Scientist: A glutamate sits on a helix of this target, an arsenate reductase family protein from Treponema, with loops from both chains of an antibody Fv around it.

The target is: MIQIFGTTKNFDTKKAQMWFKERRIPFQFVDLKEKTMSRGEFESVVDSLARTAGSRADAVALLADKKSKDYASFAYLDDADKEEKLFENQFLLRLPVCRNGKNATTCGLEMKIWESWR

The starting Fv is: VH: QVQLQQSGPRLVRPSQTLSLTCAISGDSVSSSSAIWSWIRQSPSRGLEWLGRTLYASRWIDDYAVSVKSRITVNPDTSRNQFTLQLNSVTPEDTALYYCARREIPLTESEELKMYWGQGTLVTVSS VL: QSALTQPASVSGSPGQSITISCTGTSSDVGRLDSVSWYQQHPDKAPKVLLYEVDNRESGVSSRFSGSKSGNTASLTISGLQAEDQADYHCSSFTDSGLYVFGGGTKLTVL

Backbone model:
């Protein structure tokens, strides 16, 4: 089951939902305003991205929304504190965060990767 | 530049099958970013989306509830075209039929947008 | 009947602003920002004005703008001009994965 984590007001989250619906790819939408990722879900997201990014620090850098008003304060943190800050404030994530099981994760719009998830 | 050229009959008898063709230039019918649609327009119902096909590892078809039992949209990769087949037509199927190409923009303005064929007026009459 | 409700006609004078509504359900309009607007002059195919509620198609005048509140999307034409006289249609990609159109609105410029 594909999961889309985001918010109803985020444009890229809305585009992702339309992209999957037009292709009849089933997904669960998880509104971060209603329910944030659990610790286990978040760790799975970071672990999955770290496999392609090369490290957990690089995965965390990919996950952070550089356009957020909170990014400047986030950017000064140590790597471990950055990861914890993202878990504590999941609105700082680069949305949408999309998952296809535990081993495939994207952040932002990644239509080329999503083509392989059918 | 994407262009859509329609062909097909202008007169079809009740109970027969309406078949229209949309030939594509400037893109491939199997493009993974394109959605190939049929839309019709009549004075009584206005614009009516009929159905679409798209390629995403396989062909995916969706049809409007009102015609779902009678419609097929068929891609043809060898001729780079797609067709509408509407079975068991009645005079209520009299309309101006359009084929169209659409895709989801990746950015605000960078993708090919909606392109329409020239339209085919089809009359269903005895 | 069309799945989305539009007024049958709207009129305005040159220089005025007018708004055309497009109303559906939460499933048709409310949950996704998938409403598009089309302009159609007589004997021509529809032309996209706006997509995803408020994004203008390339080459479309900034006099055309869009918005959505609840289950109603709106097209606003400011500085109305004679060439704006046309039919206007809305469409939406629904929560069920299908497309629907509104019944159309005839705009008359007086």
């Amino acid at each position: 089951m594909i999961q889309i984590f985001g918010t109803t007001k985020n444009f890229d989250t809305k585009k992702a939902q339309m992209w999957f619906k037009e292709r009849r790819i089933p997904f669960q939408f998880v509104d971060l305003k209603e329910k944030t990722m659990s610790r286990g879900e978040f760790e799975s997201v970071v672990d999955s991205l770290a496999r392609t990014a090369g490290s957990r620090a690089d995965a965390v850098a990919l996950l952070a929304d550089k356009k957020s008003k909170d990014y400047a304060s986030f950017a000064y943190l140590d790597d471990a504190d950055k990861e914890e800050k993202l878990f504590e404030n999941q609105f700082l994530l680069r949305l949408p965060v999309c998952r296809n099981g535990k081993n495939a994760t994207t952040c932002g719009l990644e239509m080329k990767i999503w083509e392989s998830w059918r | 530049q994407v262009q859509l050229q329609q062909s097909g009959p202008r007169l079809v008898r009740p109970s027969q099958t309406l078949s229209l063709t949309c030939a594509i230039s400037g893109d491939s019918v199997s493009s993974s970013s394109a959605i190939w649609s049929w839309i019709r327009q009549s004075p009584s119902r206005g614009l009516e989306w009929l159905g679409r096909t798209l390629y995403a590892s396989r062909w995916i078809d969706d049809y409007a509830v009102s015609v779902k039992s009678r419609i097929t949209v068929n891609p043809d990769t060898s001729r780079n075209q797609f067709t509408l087949q509407l079975n068991s037509v009645t005079p209520e199927d009299t309309a101006l039929y359009y084929c169209a190409r659409r895709e989801i923009p990746l950015t605000e303005s960078e993708e090919l947008k909606m392109y329409w064929g020239q339209g085919t007026l089809v009359t269903v009459s005895s | 009947q069309s799945a989305l409700t539009q007024p049958a006609s709207v009129s305005g004078s040159p220089g005025q602003s007018i708004t055309i509504s497009c109303t559906g359900t939460s499933s048709d309009v409310g949950r996704l920002d998938s409403v598009s607007w089309y302009q159609q002059h007589p004997d021509k195919a529809p032309k996209v004005l706006l997509y995803e509620v408020d994004n203008r198609e390339s080459g479309v005048s900034s006099r055309f703008s869009g918005s959505k509140s609840g289950n109603t999307a709106s097209l606003t034409i400011s500085g109305l001009q004679a060439e704006d006289q046309a039919d206007y249609h809305c469409s939406s990609f629904t929560d069920s994965g299908l497309y629907v159109f509104g019944g159309g609105t005839k705009l008359t410029v007086l």

Colleague: That is target Glu22, numbering sequentially along each chain. I call the binder's residues heavy or light. Every structure and outcome here is computed, and none is measured.

Scientist: What is the expected affinity change for light Phe93 to Tyr?

Colleague: A decrease. In CDR-L3, the phenylalanine lies against target Met18, Lys21 and Glu22. The candidate cannot be placed reliably, so I can only infer that this snug spot has little room for a hydroxyl.

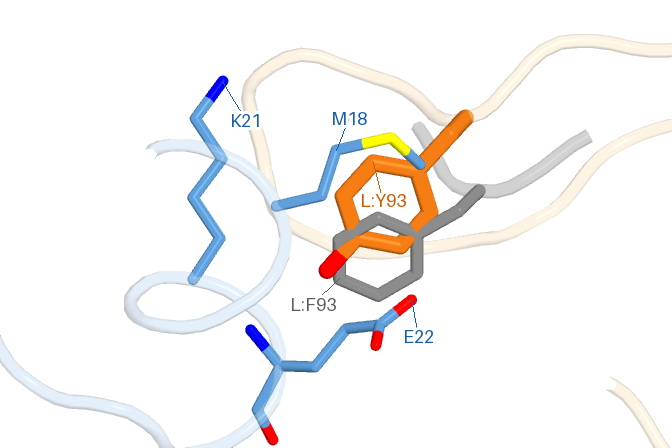
Light Phe93 to Tyr, with the old side chain gray, the new one orange, and target Met18, Lys21 and Glu22 blue. Each close-up shows one of several predicted models, with close polar atoms joined by dashes; the text counts only contacts that most of the models share.

Scientist: What's the likely effect of heavy Ile35 to Glu with light Leu98 to Gln?

Colleague: Likely a loss in binding. The CDR-H1 isoleucine rests on target Glu22, while the CDR-L3 leucine only grazes target Arg24. Two neighbouring carboxylates could repel, but the new contacts are uncertain and neither substitution can be blamed alone.

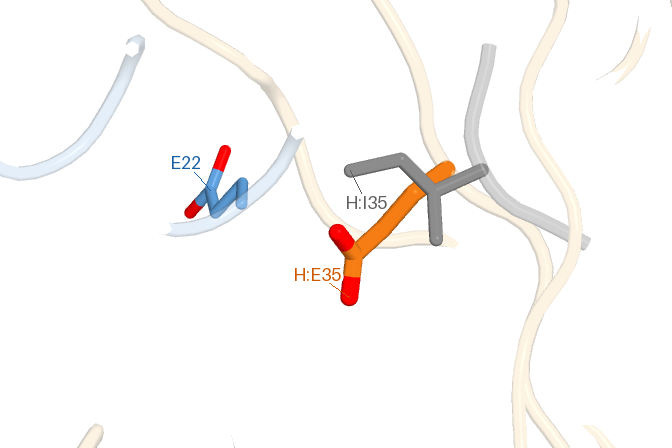
Heavy Ile35 to Glu, beside target Glu22.

Scientist: Does light Phe93 to Glu weaken or strengthen the association?

Colleague: It is predicted to weaken it, and no dependable arrangement emerges. Since tyrosine also loses, the surface formed by target Met18, Lys21 and Glu22 seems to prefer a wholly nonpolar partner here.

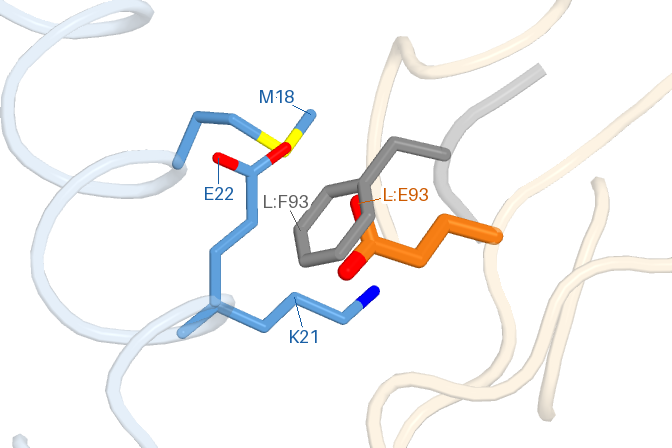
Light Phe93 to Glu, with target Met18, Lys21 and Glu22.

Scientist: How is affinity expected to change with heavy Arg102 to Gln?

Colleague: It should fall. This CDR-H3 arginine forms a salt bridge with target Glu22. Where the glutamine sits is unclear, but a neutral amide cannot pair charges, which may explain the drop.

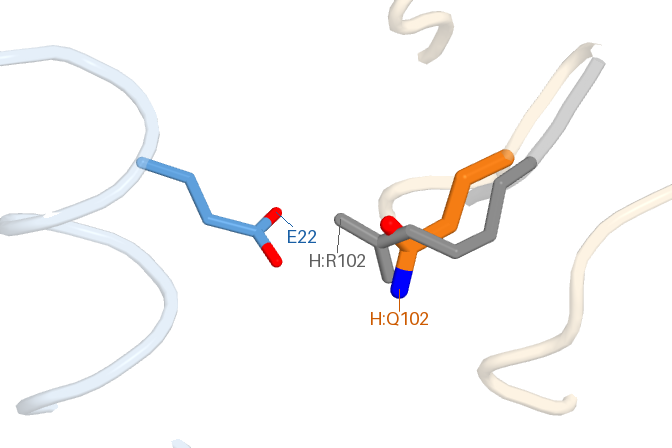
Heavy Arg102 to Gln, overlaid on the earlier pose near target Glu22.

Scientist: What is light Ser96 to Trp likely to do?

Colleague: Likely reduce binding. The CDR-L3 serine has a backbone hydrogen bond with target Arg24. A bulky indole might distort that turn, though the prediction is too uncertain to show it.

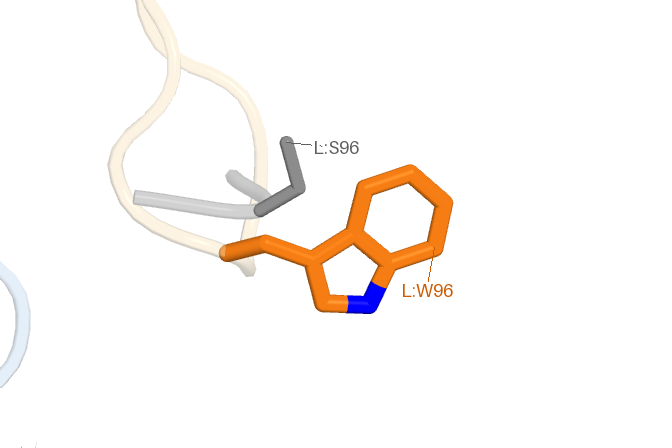
Light Ser96 to Trp, with no target residue close enough to draw.

Scientist: Does light Gly97 to Gln tighten or loosen the complex?

Colleague: It loosens it, by prediction. The glycine only brushes target Arg24, and the candidate has no settled placement, so contacts explain little. Perhaps CDR-L3 needs glycine's backbone freedom.

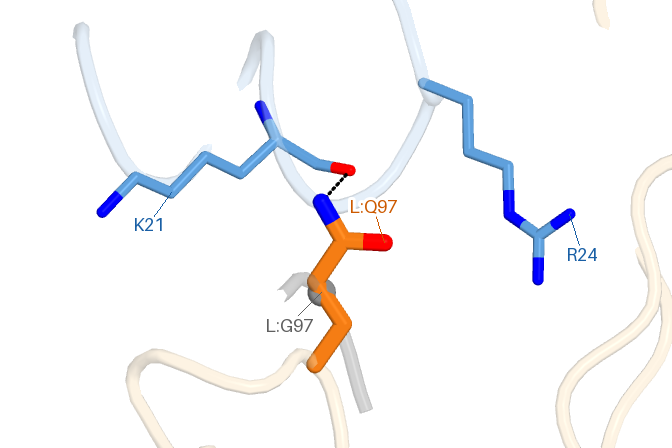
Light Gly97 to Gln, with target Lys21 and Arg24.

Scientist: What affinity change do you expect for light Glu52 to Ser?

Colleague: A decrease, so the starting design remains our baseline. This CDR-L2 glutamate just reaches target Lys15 and Met18. The serine's contacts are unresolved, but losing a negative charge near the lysine could cost some attraction.

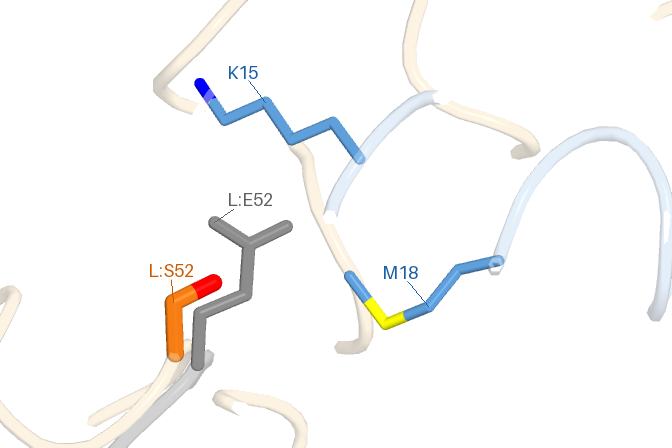
Light Glu52 to Ser, overlaid on the earlier pose near target Lys15 and Met18.

Scientist: What's the likely effect of heavy Ile104 to Pro?

Colleague: Likely a gain in binding, and this becomes the baseline. The contacts don't explain it. The isoleucine leans on target Glu22, whereas the proline holds no consistent contact, and heavy Ala56 loses its packing and backbone hydrogen bond with target Arg118. Proline may restrict CDR-H3 to a useful shape.

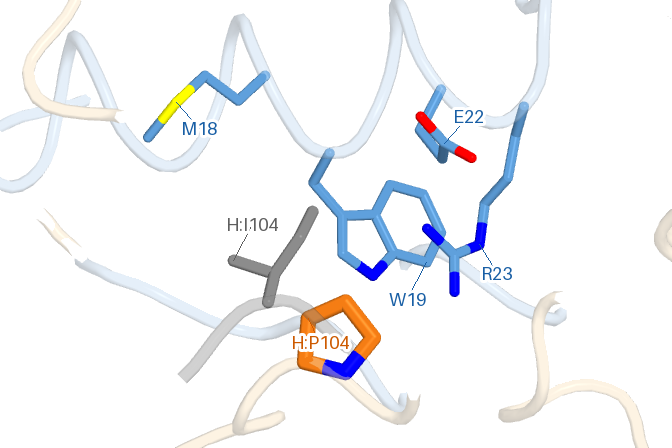
Heavy Ile104 to Pro, with target Met18, Trp19, Glu22 and Arg23.

Scientist: Does heavy Pro105 to Asn weaken or strengthen the association?

Colleague: It strengthens it greatly in the prediction, and we carry it forward. This proline merely skims target Lys15. Asparagine nestles against target Glu22 and makes both backbone and side-chain hydrogen bonds with it, while heavy Leu106 gains packing against target Lys15 and Leu109. Proline has no hydrogen bond donor, so supplying donors beside the glutamate is a plausible reason.

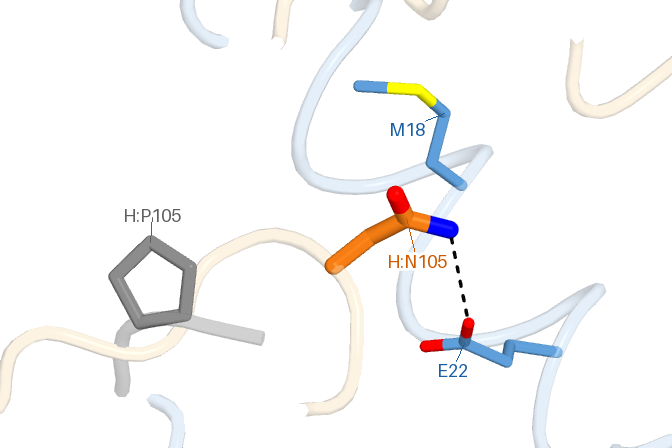
Heavy Pro105 to Asn, with the old binder overlaid on the new pose near target Met18 and Glu22.

Scientist: What is the expected affinity change for heavy Asn105 to Gly?

Colleague: A large decrease. Glycine lacks the side chain that packs and hydrogen bonds with target Glu22, and it may also slacken the loop. That is inference, since the candidate's geometry is unreliable.

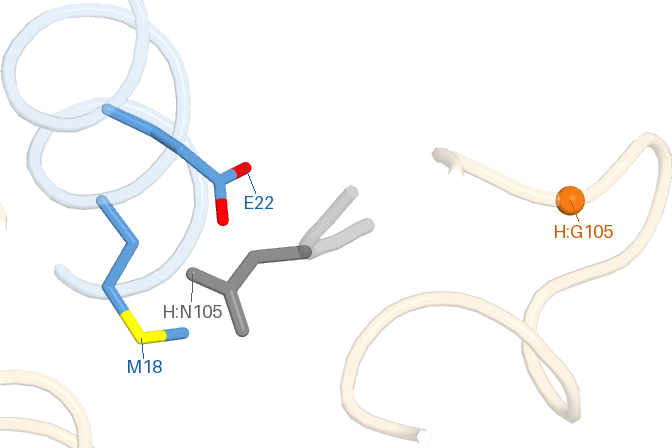
Heavy Asn105 to Gly, overlaid on the earlier pose near target Met18 and Glu22.

Scientist: What probably follows from light Asp95 to Arg?

Colleague: Probably a large loss in binding. The CDR-L3 aspartate has a salt bridge and a backbone hydrogen bond with target Lys21. Arginine's position is undetermined, but a long, positive side chain could crowd or repel that lysine.

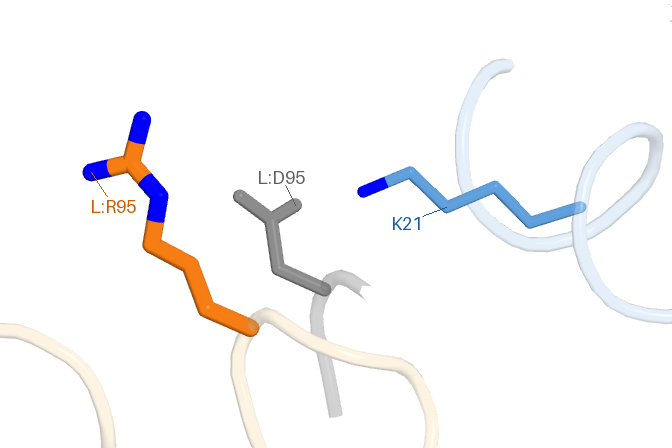
Light Asp95 to Arg, beside target Lys21.

Scientist: Is the association stronger or weaker with heavy Pro104 to Gln?

Colleague: Much weaker, as modelled. In the current baseline the proline rests against target Arg23, while the glutamine candidate finds no clear fit. Proline outperforms both isoleucine and glutamine, which suggests that its backbone constraint matters.

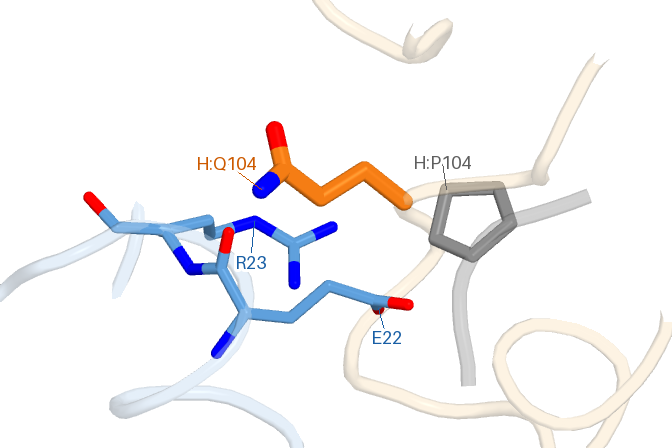
Heavy Pro104 to Gln, overlaid on the earlier pose near target Glu22 and Arg23.

Scientist: What affinity change is expected from heavy Ala56 to Ser with light Ser34 to Asp?

Colleague: An increase, and both join the baseline. In CDR-H2, the alanine hardly reaches target Arg23, whereas serine packs against it and hydrogen bonds to target Glu115. In CDR-L1, aspartate turns a glancing contact with target Met18 into real packing.

Elsewhere, light Glu52 gains a salt bridge to target Lys15, heavy Asn105 settles against that lysine, and heavy Asp62 against target Arg24. Light Lys68 also no longer sits near the like-charged target Lys14. In exchange, light Asp95 loses its salt bridge to target Lys21, and light Tyr99 its hydrogen bond to target Glu22. The new hydroxyl and better charge matching could both help, but I cannot divide the credit.

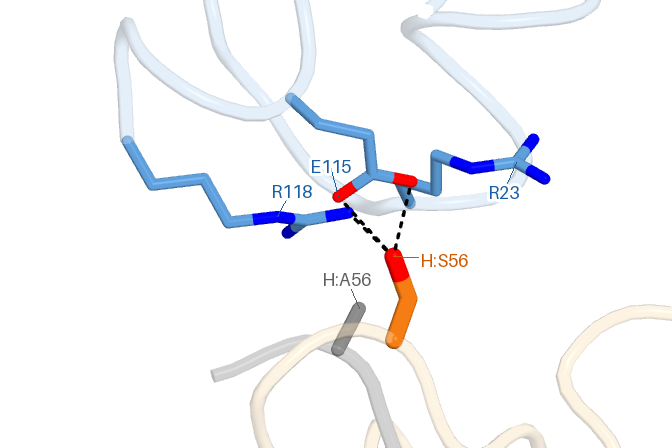
Heavy Ala56 to Ser, with target Arg23, Glu115 and Arg118.

Scientist: What's the likely effect of heavy Leu54 to Trp?

Colleague: Likely no real change, so the baseline keeps leucine. The larger CDR-H2 side chain presses on target Glu22 and Arg23, which leucine only grazes, and the light Asp95 salt bridge and light Tyr99 hydrogen bond return. However, heavy Ser56 loses both its contacts, and heavy Asp62 its packing with target Arg24. The changes appear to cancel.

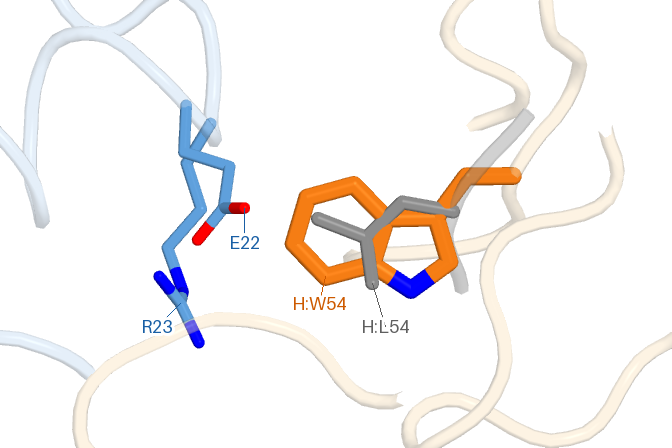
Heavy Leu54 to Trp, with target Glu22 and Arg23.

Scientist: Does heavy Ile35 to Val weaken or strengthen binding?

Colleague: It is predicted to weaken it sharply. One carbon smaller, valine scarcely reaches target Glu22. Heavy Asn105 loses its backbone hydrogen bond to that glutamate and its packing with target Met18, and heavy Leu106 comes off target Leu109. Heavy Ser32 gains a backbone hydrogen bond to target Arg23 and heavy Leu54 meets target Glu22, apparently without compensating. With the earlier glutamate candidate, this suggests a need for both nonpolar character and reach.

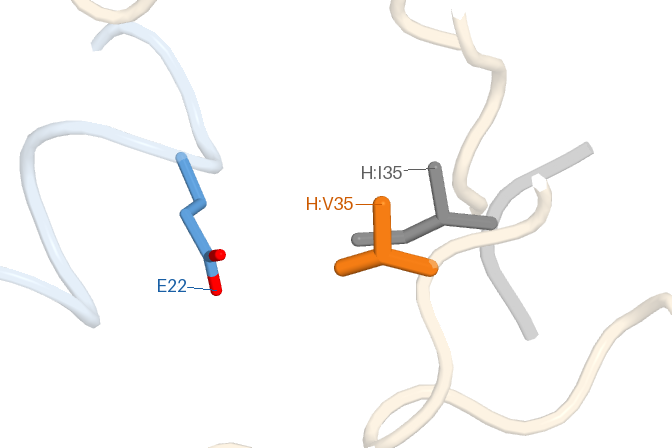
Heavy Ile35 to Val, beside target Glu22.

Scientist: What is the expected affinity change for heavy Ser57 to Tyr with light Asp95 to Gln?

Colleague: A large decrease. The CDR-H2 serine lightly touches target Glu115 and Arg118, and tyrosine lies against that arginine. Glutamine keeps the backbone hydrogen bond with target Lys21, while heavy Asn105 loses its packing with target Lys15. These modest shifts don't explain so large a drop. Added bulk or lost negative charge could be responsible.

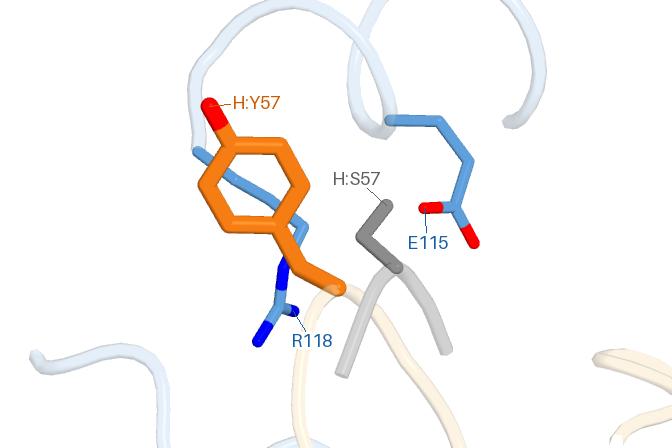
Heavy Ser57 to Tyr, with target Glu115 and Arg118.

Scientist: Which candidate is best overall?

Colleague: The one carrying heavy Ala56 to Ser, heavy Ile104 to Pro, heavy Pro105 to Asn and light Ser34 to Asp. It is predicted to bind far better than the start, with a confidently modelled interface.

Its sequence is: VH: QVQLQQSGPRLVRPSQTLSLTCAISGDSVSSSSAIWSWIRQSPSRGLEWLGRTLYSSRWIDDYAVSVKSRITVNPDTSRNQFTLQLNSVTPEDTALYYCARREPNLTESEELKMYWGQGTLVTVSS VL: QSALTQPASVSGSPGQSITISCTGTSSDVGRLDDVSWYQQHPDKAPKVLLYEVDNRESGVSSRFSGSKSGNTASLTISGLQAEDQADYHCSSFTDSGLYVFGGGTKLTVL

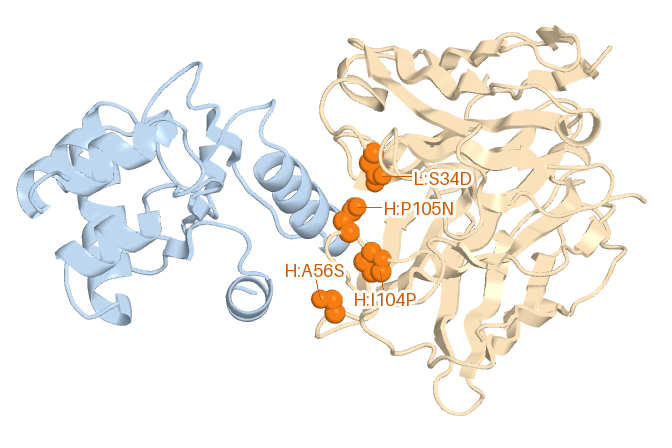
The whole final complex, with the target pale blue, the binder pale orange, and side chains that differ from the start as orange spheres.

Scientist: So what does this target want from a binder?

Colleague: The predictions favor surrounding target Glu22 with close packing and hydrogen bond donors: isoleucine at heavy 35, phenylalanine at light 93 and asparagine at heavy 105, with proline at heavy 104 and arginine kept at heavy 102. Nearby, heavy Leu106 covers the nonpolar patch of target Trp19, Leu109 and Met111.

They also favor acidic partners for the surrounding positive charges: light Asp33 for target Lys14, light Glu52 for target Lys15, heavy Asp62 for target Arg24, and light Asp95 near target Lys21. Heavy Ser56 and light Asp34 are supported as a pair.

They argue against shortening heavy 35, adding polarity at light 93, enlarging light 96 or 97, reversing the charge at light 95, or placing flexible glutamine at heavy 104 or glycine at heavy 105.